The target is a putative transcriptional regulator from Actinomycetes, possibly a single domain of it.

Target sequence: MAPAGDEQPSDHRVVCHLDQLLAERQMTLTELARRVGVTVVNLSVLKNDRARAVRFSTLTAICDVLECQPGDVFSVRPTDSPGPPDPSRDAAG

Starting nanobody, numbered sequentially along the chain: QVQLVESGGGLVQAEGSLRLSCLVSGDTSNYVSLGWYRQAPGKQREFVARISSSGSTYYADSVRGRFTISKDNSKKTLYLQMGSLQPEDTAVYYCRLLMWESYWGQGTQVTVSS

Folding the sequences together gives this model.
Amino acid sequence: MAPAGDEQPSDHRVVCHLDQLLAERQMTLTELARRVGVTVVNLSVLKNDRARAVRFSTLTAICDVLECQPGDVFSVRPTDSPGPPDPSRDAAG
Amino acid sequence: QVQLVESGGGLVQAEGSLRLSCLVSGDTSNYVSLGWYRQAPGKQREFVARISSSGSTYYADSVRGRFTISKDNSKKTLYLQMGSLQPEDTAVYYCRLLMWESYWGQGTQVTVSS
């Protein structure tokens, strides 16, 4: 029988690059949420590396709006790497 | 150790052209994208252009149609061909590589005189 603690900690090493993609397009998270058809809260969780999953349908819509590919949205941090990426992308460059 | 070195900046007359280069060294086999940013004095750094590892490109509206980003994987070099240059394009141009985090060059100055 599996342990009762079915909740898995957020220990993945996936890094989301929505901040950079939004800055490149001078687009707000609110506008992306509107065009994708999801809540701002759902996208905020994804943007801040706190999501445990994303549906492929949501990922497709994000990529359609931002004119990009899934590989532009996510990368994987190497094991034993430094902390989160430099937040310099909060400006348009 | 990832390193980025920009070159090709300089002084150019308005309506002129200039080609920037960025040599990428180190282990970058799983990079997401390469890009160019610029910063004029007293302004925030702004996005110019990006090219994904797959070759897809994206441009800021202010440069679309005038600038072309490209890469040569065999030379590990990113390029920015800048045409129809205007004084407003004057800035320090920075090369950026995105993997799980961003790496930046030290920049190259572009000055467009009228």

Every structure and binding outcome here comes from prediction rather than measurement.

The first step is Arg96→Asn/Trp100→Ala in the binder's CDR3, and this variant's affinity is estimated to be higher than that of the starting design, our initial reference. Arg96 hydrogen-bonds to target Gln20, which the shorter Asn only grazes. Trp100 lies against target Arg77, Pro78 and Ser81, while Ala keeps only Arg77.

Both sites lose contact, so the gain may come from the accompanying shift in pose. Binder Tyr37 now packs on target Glu24, and binder Arg50 is relieved of a like-charge encounter with target Arg25, although Arg50 and binder Ser52 give up their polar bonds to target Asp72. Neither edit can take the credit alone, and both go into the new reference.

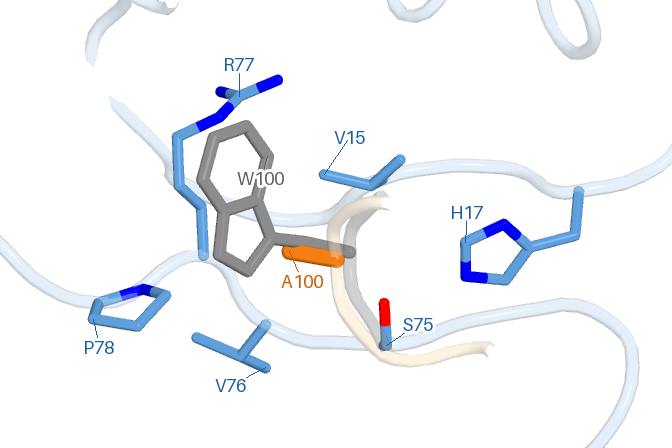
Trp100→Ala near target Arg77 and Pro78, with the old binder overlaid on the new pose, the old side chain gray, the new one orange and target residues blue. In every panel, a dashed line is a polar contact in that particular model; the description keeps to bonds found in a majority of the models.

Next is Val32→Leu/Leu98→Tyr/Glu101→Thr, after which predicted binding is far worse than the reference's. In the reference, Val32 in CDR1 rests on target Asp72, Leu98 sits against target His17 and Gln20, and Glu101 has no steady partner. The variant cannot be placed reliably. Larger side chains at 32 and 98 may crowd the interface, but that is an inference.

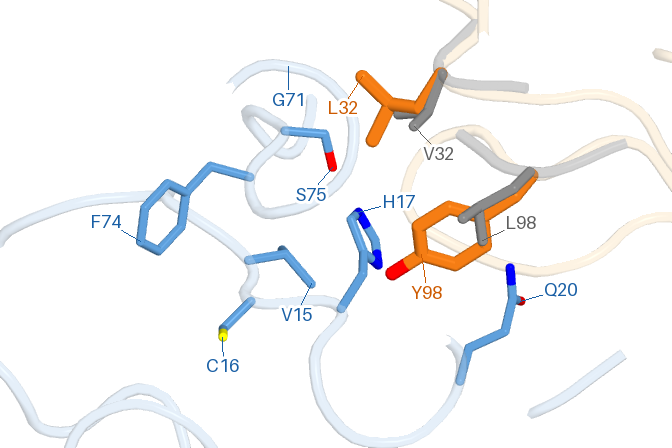
Leu98→Tyr and Val32→Leu, overlaid on the earlier pose near target His17, Gln20 and Gly71.

Following Gly26→Tyr in CDR1, the modelled complex is less stable. Neither side chain holds a contact with the target, yet the pose shifts: binder Ser52 regains its hydrogen bond to target Asp72 while binder Val32 comes away from that aspartate. Glycine may permit a loop conformation that a larger residue disfavors, so it stays.

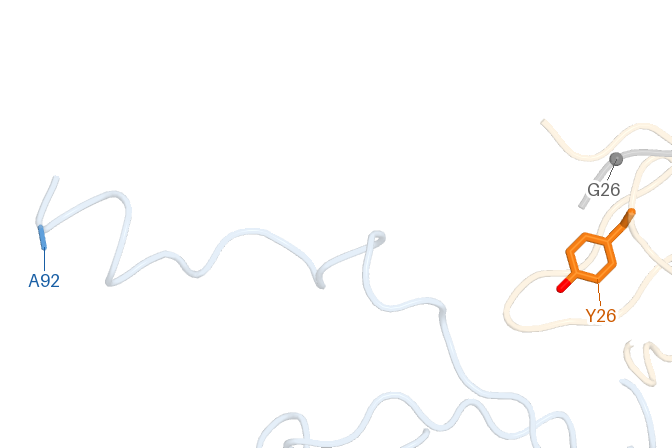
Gly26→Tyr, shown with target Ala92.

With Tyr58→Phe/Asn96→Thr/Leu98→Phe, predicted binding goes down sharply and no dependable pose emerges. Tyr58 in CDR2 normally packs against target Arg25 and Glu67, a charged pair that should suit an aromatic ring with a polar tip. This step removes that hydroxyl, replaces the Asn that skims target Gln20 and puts a rigid ring beside target His17. Their effects cannot be separated.

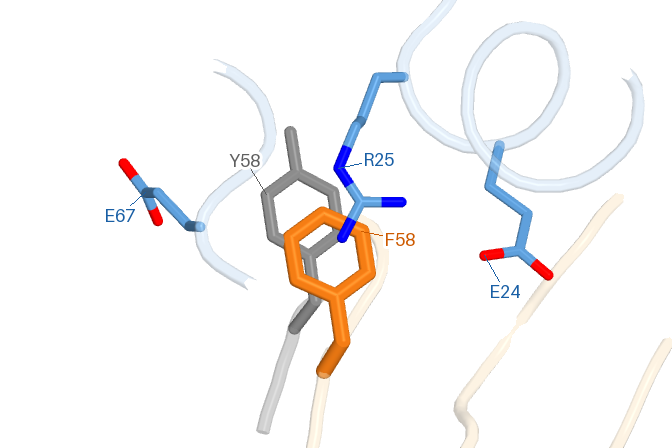
Tyr58→Phe beside target Glu24, Arg25 and Glu67.

If Arg50→Tyr/Leu98→Asn goes ahead, the reference is expected to remain by far the better binder. Arg50 in CDR2 both packs on target Glu24 and forms a salt bridge with it, and tyrosine has no charge to offer. Asn98 also has less nonpolar surface than leucine to lay against target His17 and Gln20. The model finds no convincing placement.

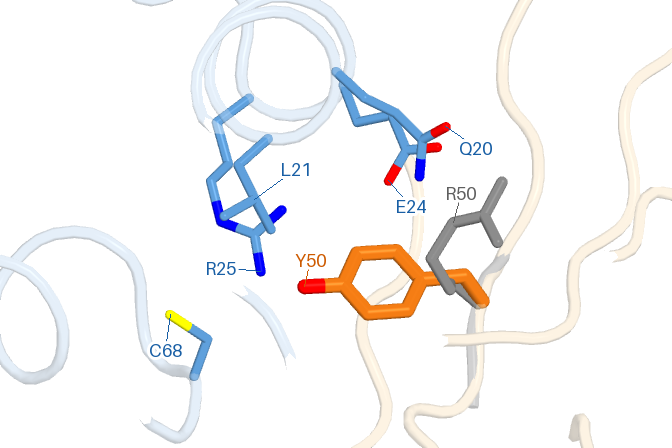
Arg50→Tyr, overlaid on the earlier pose near target Gln20, Glu24 and Arg25.

The Arg50→His variant's affinity is estimated to be far below the reference's, again without a trustworthy pose. As a lone edit, this shows that position 50 matters in itself. Histidine is shorter and mostly neutral, so it probably cannot replace the salt bridge to target Glu24.

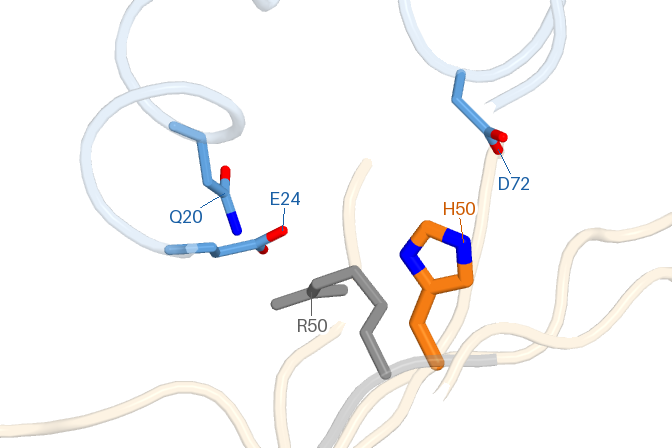
Arg50→His near target Gln20, Glu24 and Asp72.

After Gly26→Met/Thr28→Glu/Tyr58→Glu, computed binding is much worse, and the nanobody adopts a different pose. The two CDR1 positions have no steady target contact before or after. Glu58 loses the tyrosine's packing on target Arg25 and Glu67 and merely brushes target Glu24. A carboxylate near two target glutamates is plausibly unwelcome, though the CDR1 edits may contribute.

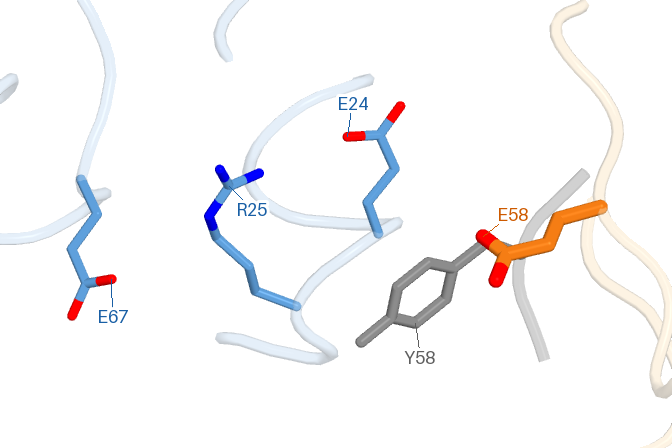
Tyr58→Glu beside target Glu24, Arg25 and Glu67.

Following Ser29→His/Tyr58→Gly, the complex is predicted to be far less stable and has no well-defined pose. Ser29 in CDR1 makes no lasting contact, whereas glycine at 58 removes the whole ring that covers target Arg25 and Glu67. That loss is the likelier cause, though it is not isolated.

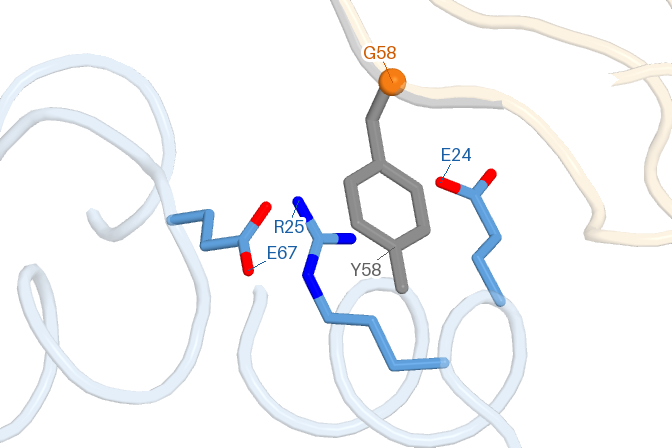
Tyr58→Gly, overlaid on the earlier pose beside target Glu24, Arg25 and Glu67.

With Ala100→Phe, predicted binding goes up. Alanine reaches only target Arg77, while phenylalanine, with a shift in pose, packs on both Arg77 and Pro78. An aromatic face is a good match for a proline ring and the aliphatic stretch of an arginine, which likely explains the gain. It also suggests that the first step did not succeed simply by removing an aromatic residue here. Phe100 joins the reference.

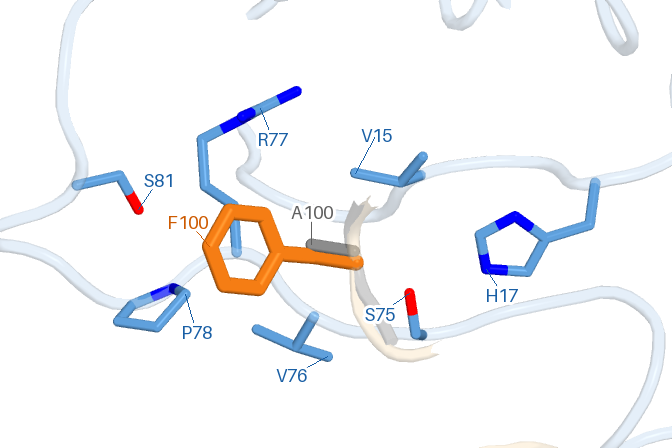
Ala100→Phe near target Val15, Arg77 and Pro78, with the old binder overlaid on the new pose.

If Arg50→Tyr is made on its own, the updated reference is expected to bind far better than the variant. The salt bridge to target Glu24 is no longer possible, and no credible pose is found. Tyrosine is therefore poorly tolerated here even with binder Leu98 intact and Phe100 in place.

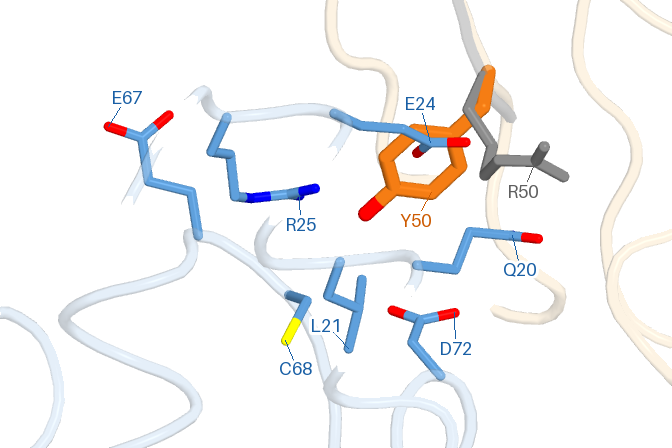
Arg50→Tyr, overlaid on the earlier pose near target Glu24, Arg25 and Asp72.

The Ser52→Gly/Ser53→Arg/Leu98→His variant's affinity is estimated to exceed the reference's. His98 keeps leucine's packing on target His17 and Gln20 and adds a hydrogen bond to His17, as suits a ring that is both flat and polar. In CDR2, Gly52 grazes target Asp72 just as the serine did. Arg53 comes within glancing reach of that aspartate, where Ser53 had no partner, but forms no salt bridge.

The pose shifts too. Binder Asn30 now packs on target Pro78, binder Val32 on target His17 and binder Arg50 on target Gln20, while the backbone of binder Met99 loses its hydrogen bonds to target His17 and Ser75. His98 offers the most visible explanation, but the gain belongs to the three edits together, and all are carried forward.

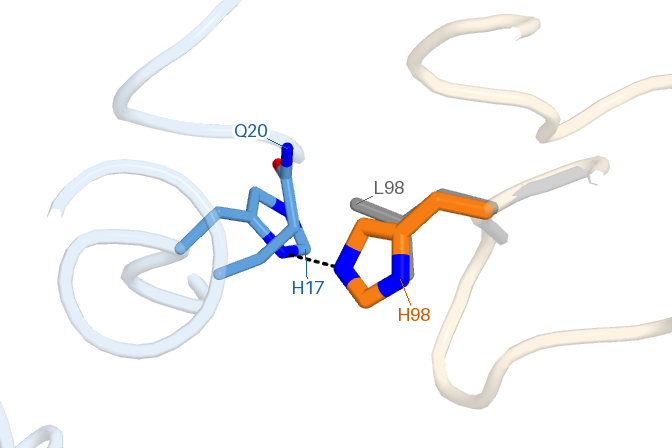
Leu98→His beside target His17 and Gln20, with the old binder overlaid on the new pose.

After Gly52→Ser/Tyr58→Phe/Phe100→Tyr, modelled binding is far worse than the new reference's. Position 52 still only skims target Asp72. Phe58 holds target Arg25 but loses Glu67, and Tyr100 holds target Arg77 and Pro78 but loses Val15, which Phe100 reaches in the reference. As the pose shifts, binder Ser56 also loses a hydrogen bond to target Asp72. One reading is that a hydroxyl helps beside the glutamate and hinders beside the valine, though neither is tested alone.

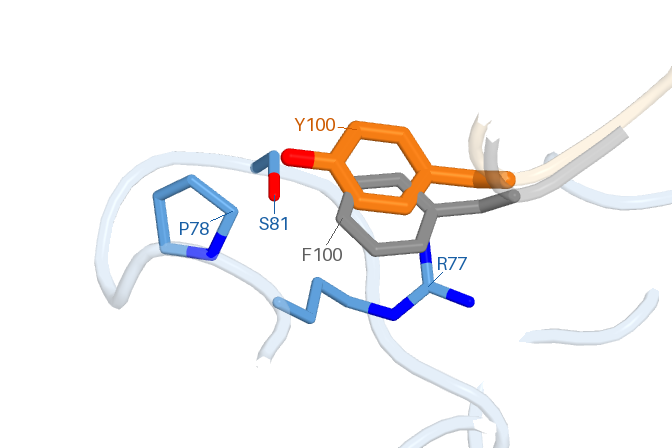
Phe100→Tyr near target Arg77, Pro78 and Ser81.

Following Arg50→His in this background, the computed complex is much less stable, this time with a pose we can inspect. His50 packs on target Glu24 and hydrogen-bonds to it, but the salt bridge and the packing on target Gln20 are gone. Binder Tyr37 loses both its hydrogen bond and its packing with Glu24, and a new hydrogen bond from binder His98 to Gln20 does not compensate. The glutamate seems to need arginine's charge and reach.

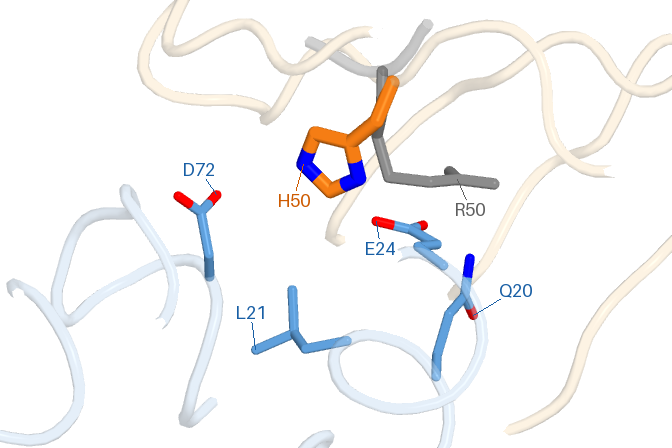
Arg50→His near target Gln20, Leu21, Glu24 and Asp72.

With Gly26→Met/Asp27→Lys/Ser29→Arg, predicted binding drops steeply. None of these CDR1 positions touches the target steadily in either design, so the contacts do not explain the result. The added positive charge finds no lasting partner, and an altered loop shape is only a possibility.

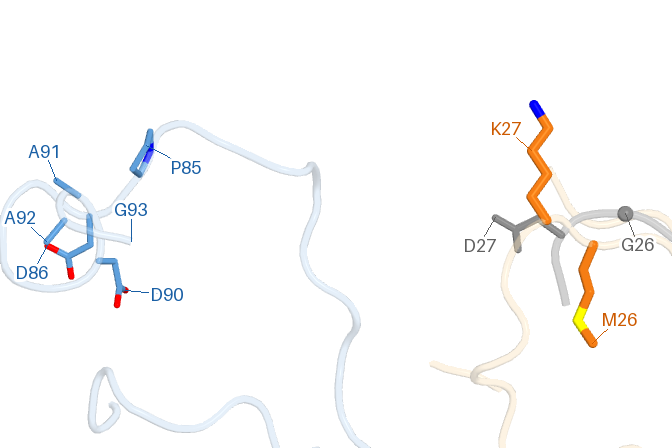
Asp27→Lys and Gly26→Met, shown with target Asp86, Asp90 and Ala92.

If Ser54→Asn/Tyr58→Leu/Phe100→Leu goes ahead, the reference is expected to stay far ahead, and the variant has no reliable pose. Ser54 in CDR2 makes only slight contact with target Gln69. The other edits remove the rings that pack on target Arg25 and Glu67 and on target Val15, Arg77 and Pro78. Leucine is hydrophobic, but may be a poor substitute for those flat faces.

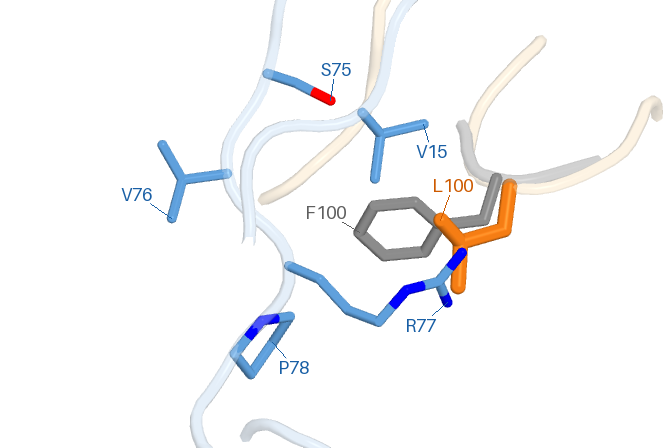
Phe100→Leu, overlaid on the earlier pose near target Val15, Arg77 and Pro78.

The Gly26→Lys/Ser29→Phe/Phe100→Leu variant's affinity is estimated to be far lower than the reference's, and its placement is uncertain. Of the three original residues, only Phe100 holds the target steadily, so losing its ring is a natural suspect. However, replacing Gly26 has also gone with weaker predicted binding every time.

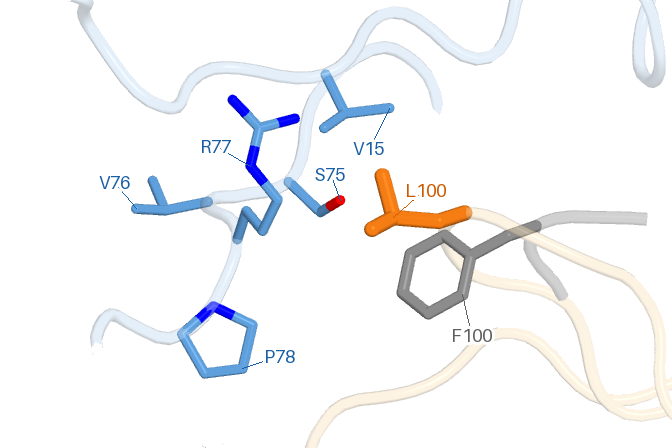
Phe100→Leu near target Val15, Ser75, Arg77 and Pro78.

The best design overall carries Ser52→Gly/Ser53→Arg/Arg96→Asn/Leu98→His/Trp100→Phe relative to the start. It is predicted to bind far better than the starting nanobody, with a confidently modelled interface.

Final sequence: QVQLVESGGGLVQAEGSLRLSCLVSGDTSNYVSLGWYRQAPGKQREFVARIGRSGSTYYADSVRGRFTISKDNSKKTLYLQMGSLQPEDTAVYYCNLHMFESYWGQGTQVTVSS

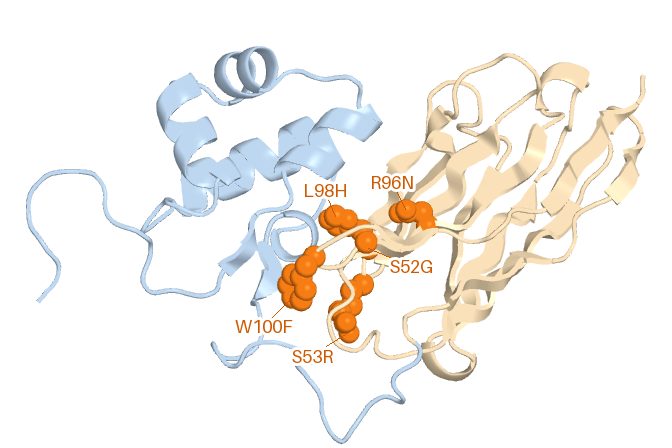
The whole final complex, with the target pale blue, the binder pale orange and the side chains that differ from the start as orange spheres.

Above all, the predictions favor a binder that surrounds the target's helical Glu24. Binder Arg50 supplies the salt bridge, while framework Tyr37 and Phe47 pack on the glutamate and Tyr37 adds a hydrogen bond. They also favor a nonpolar aromatic, Phe100, against target Val15, Arg77 and Pro78. With less certainty, since these residues are never varied alone, they favor Tyr58 across target Arg25 and Glu67, and a compact hydrogen-bonding ring, His98, at target His17 and Gln20. Binder Val32 and Ser56 support the interface at target Asp72, and binder Asn30 at target Pro78.

The clearest thing to avoid is trading Arg50 for histidine or tyrosine. The predictions also argue for leaving Gly26 alone and against adding bulk or charge to the nearby CDR1 positions that have no target partner. Designs that replace Tyr58, or put leucine or tyrosine at 100, all fare poorly in the models, though always alongside other edits.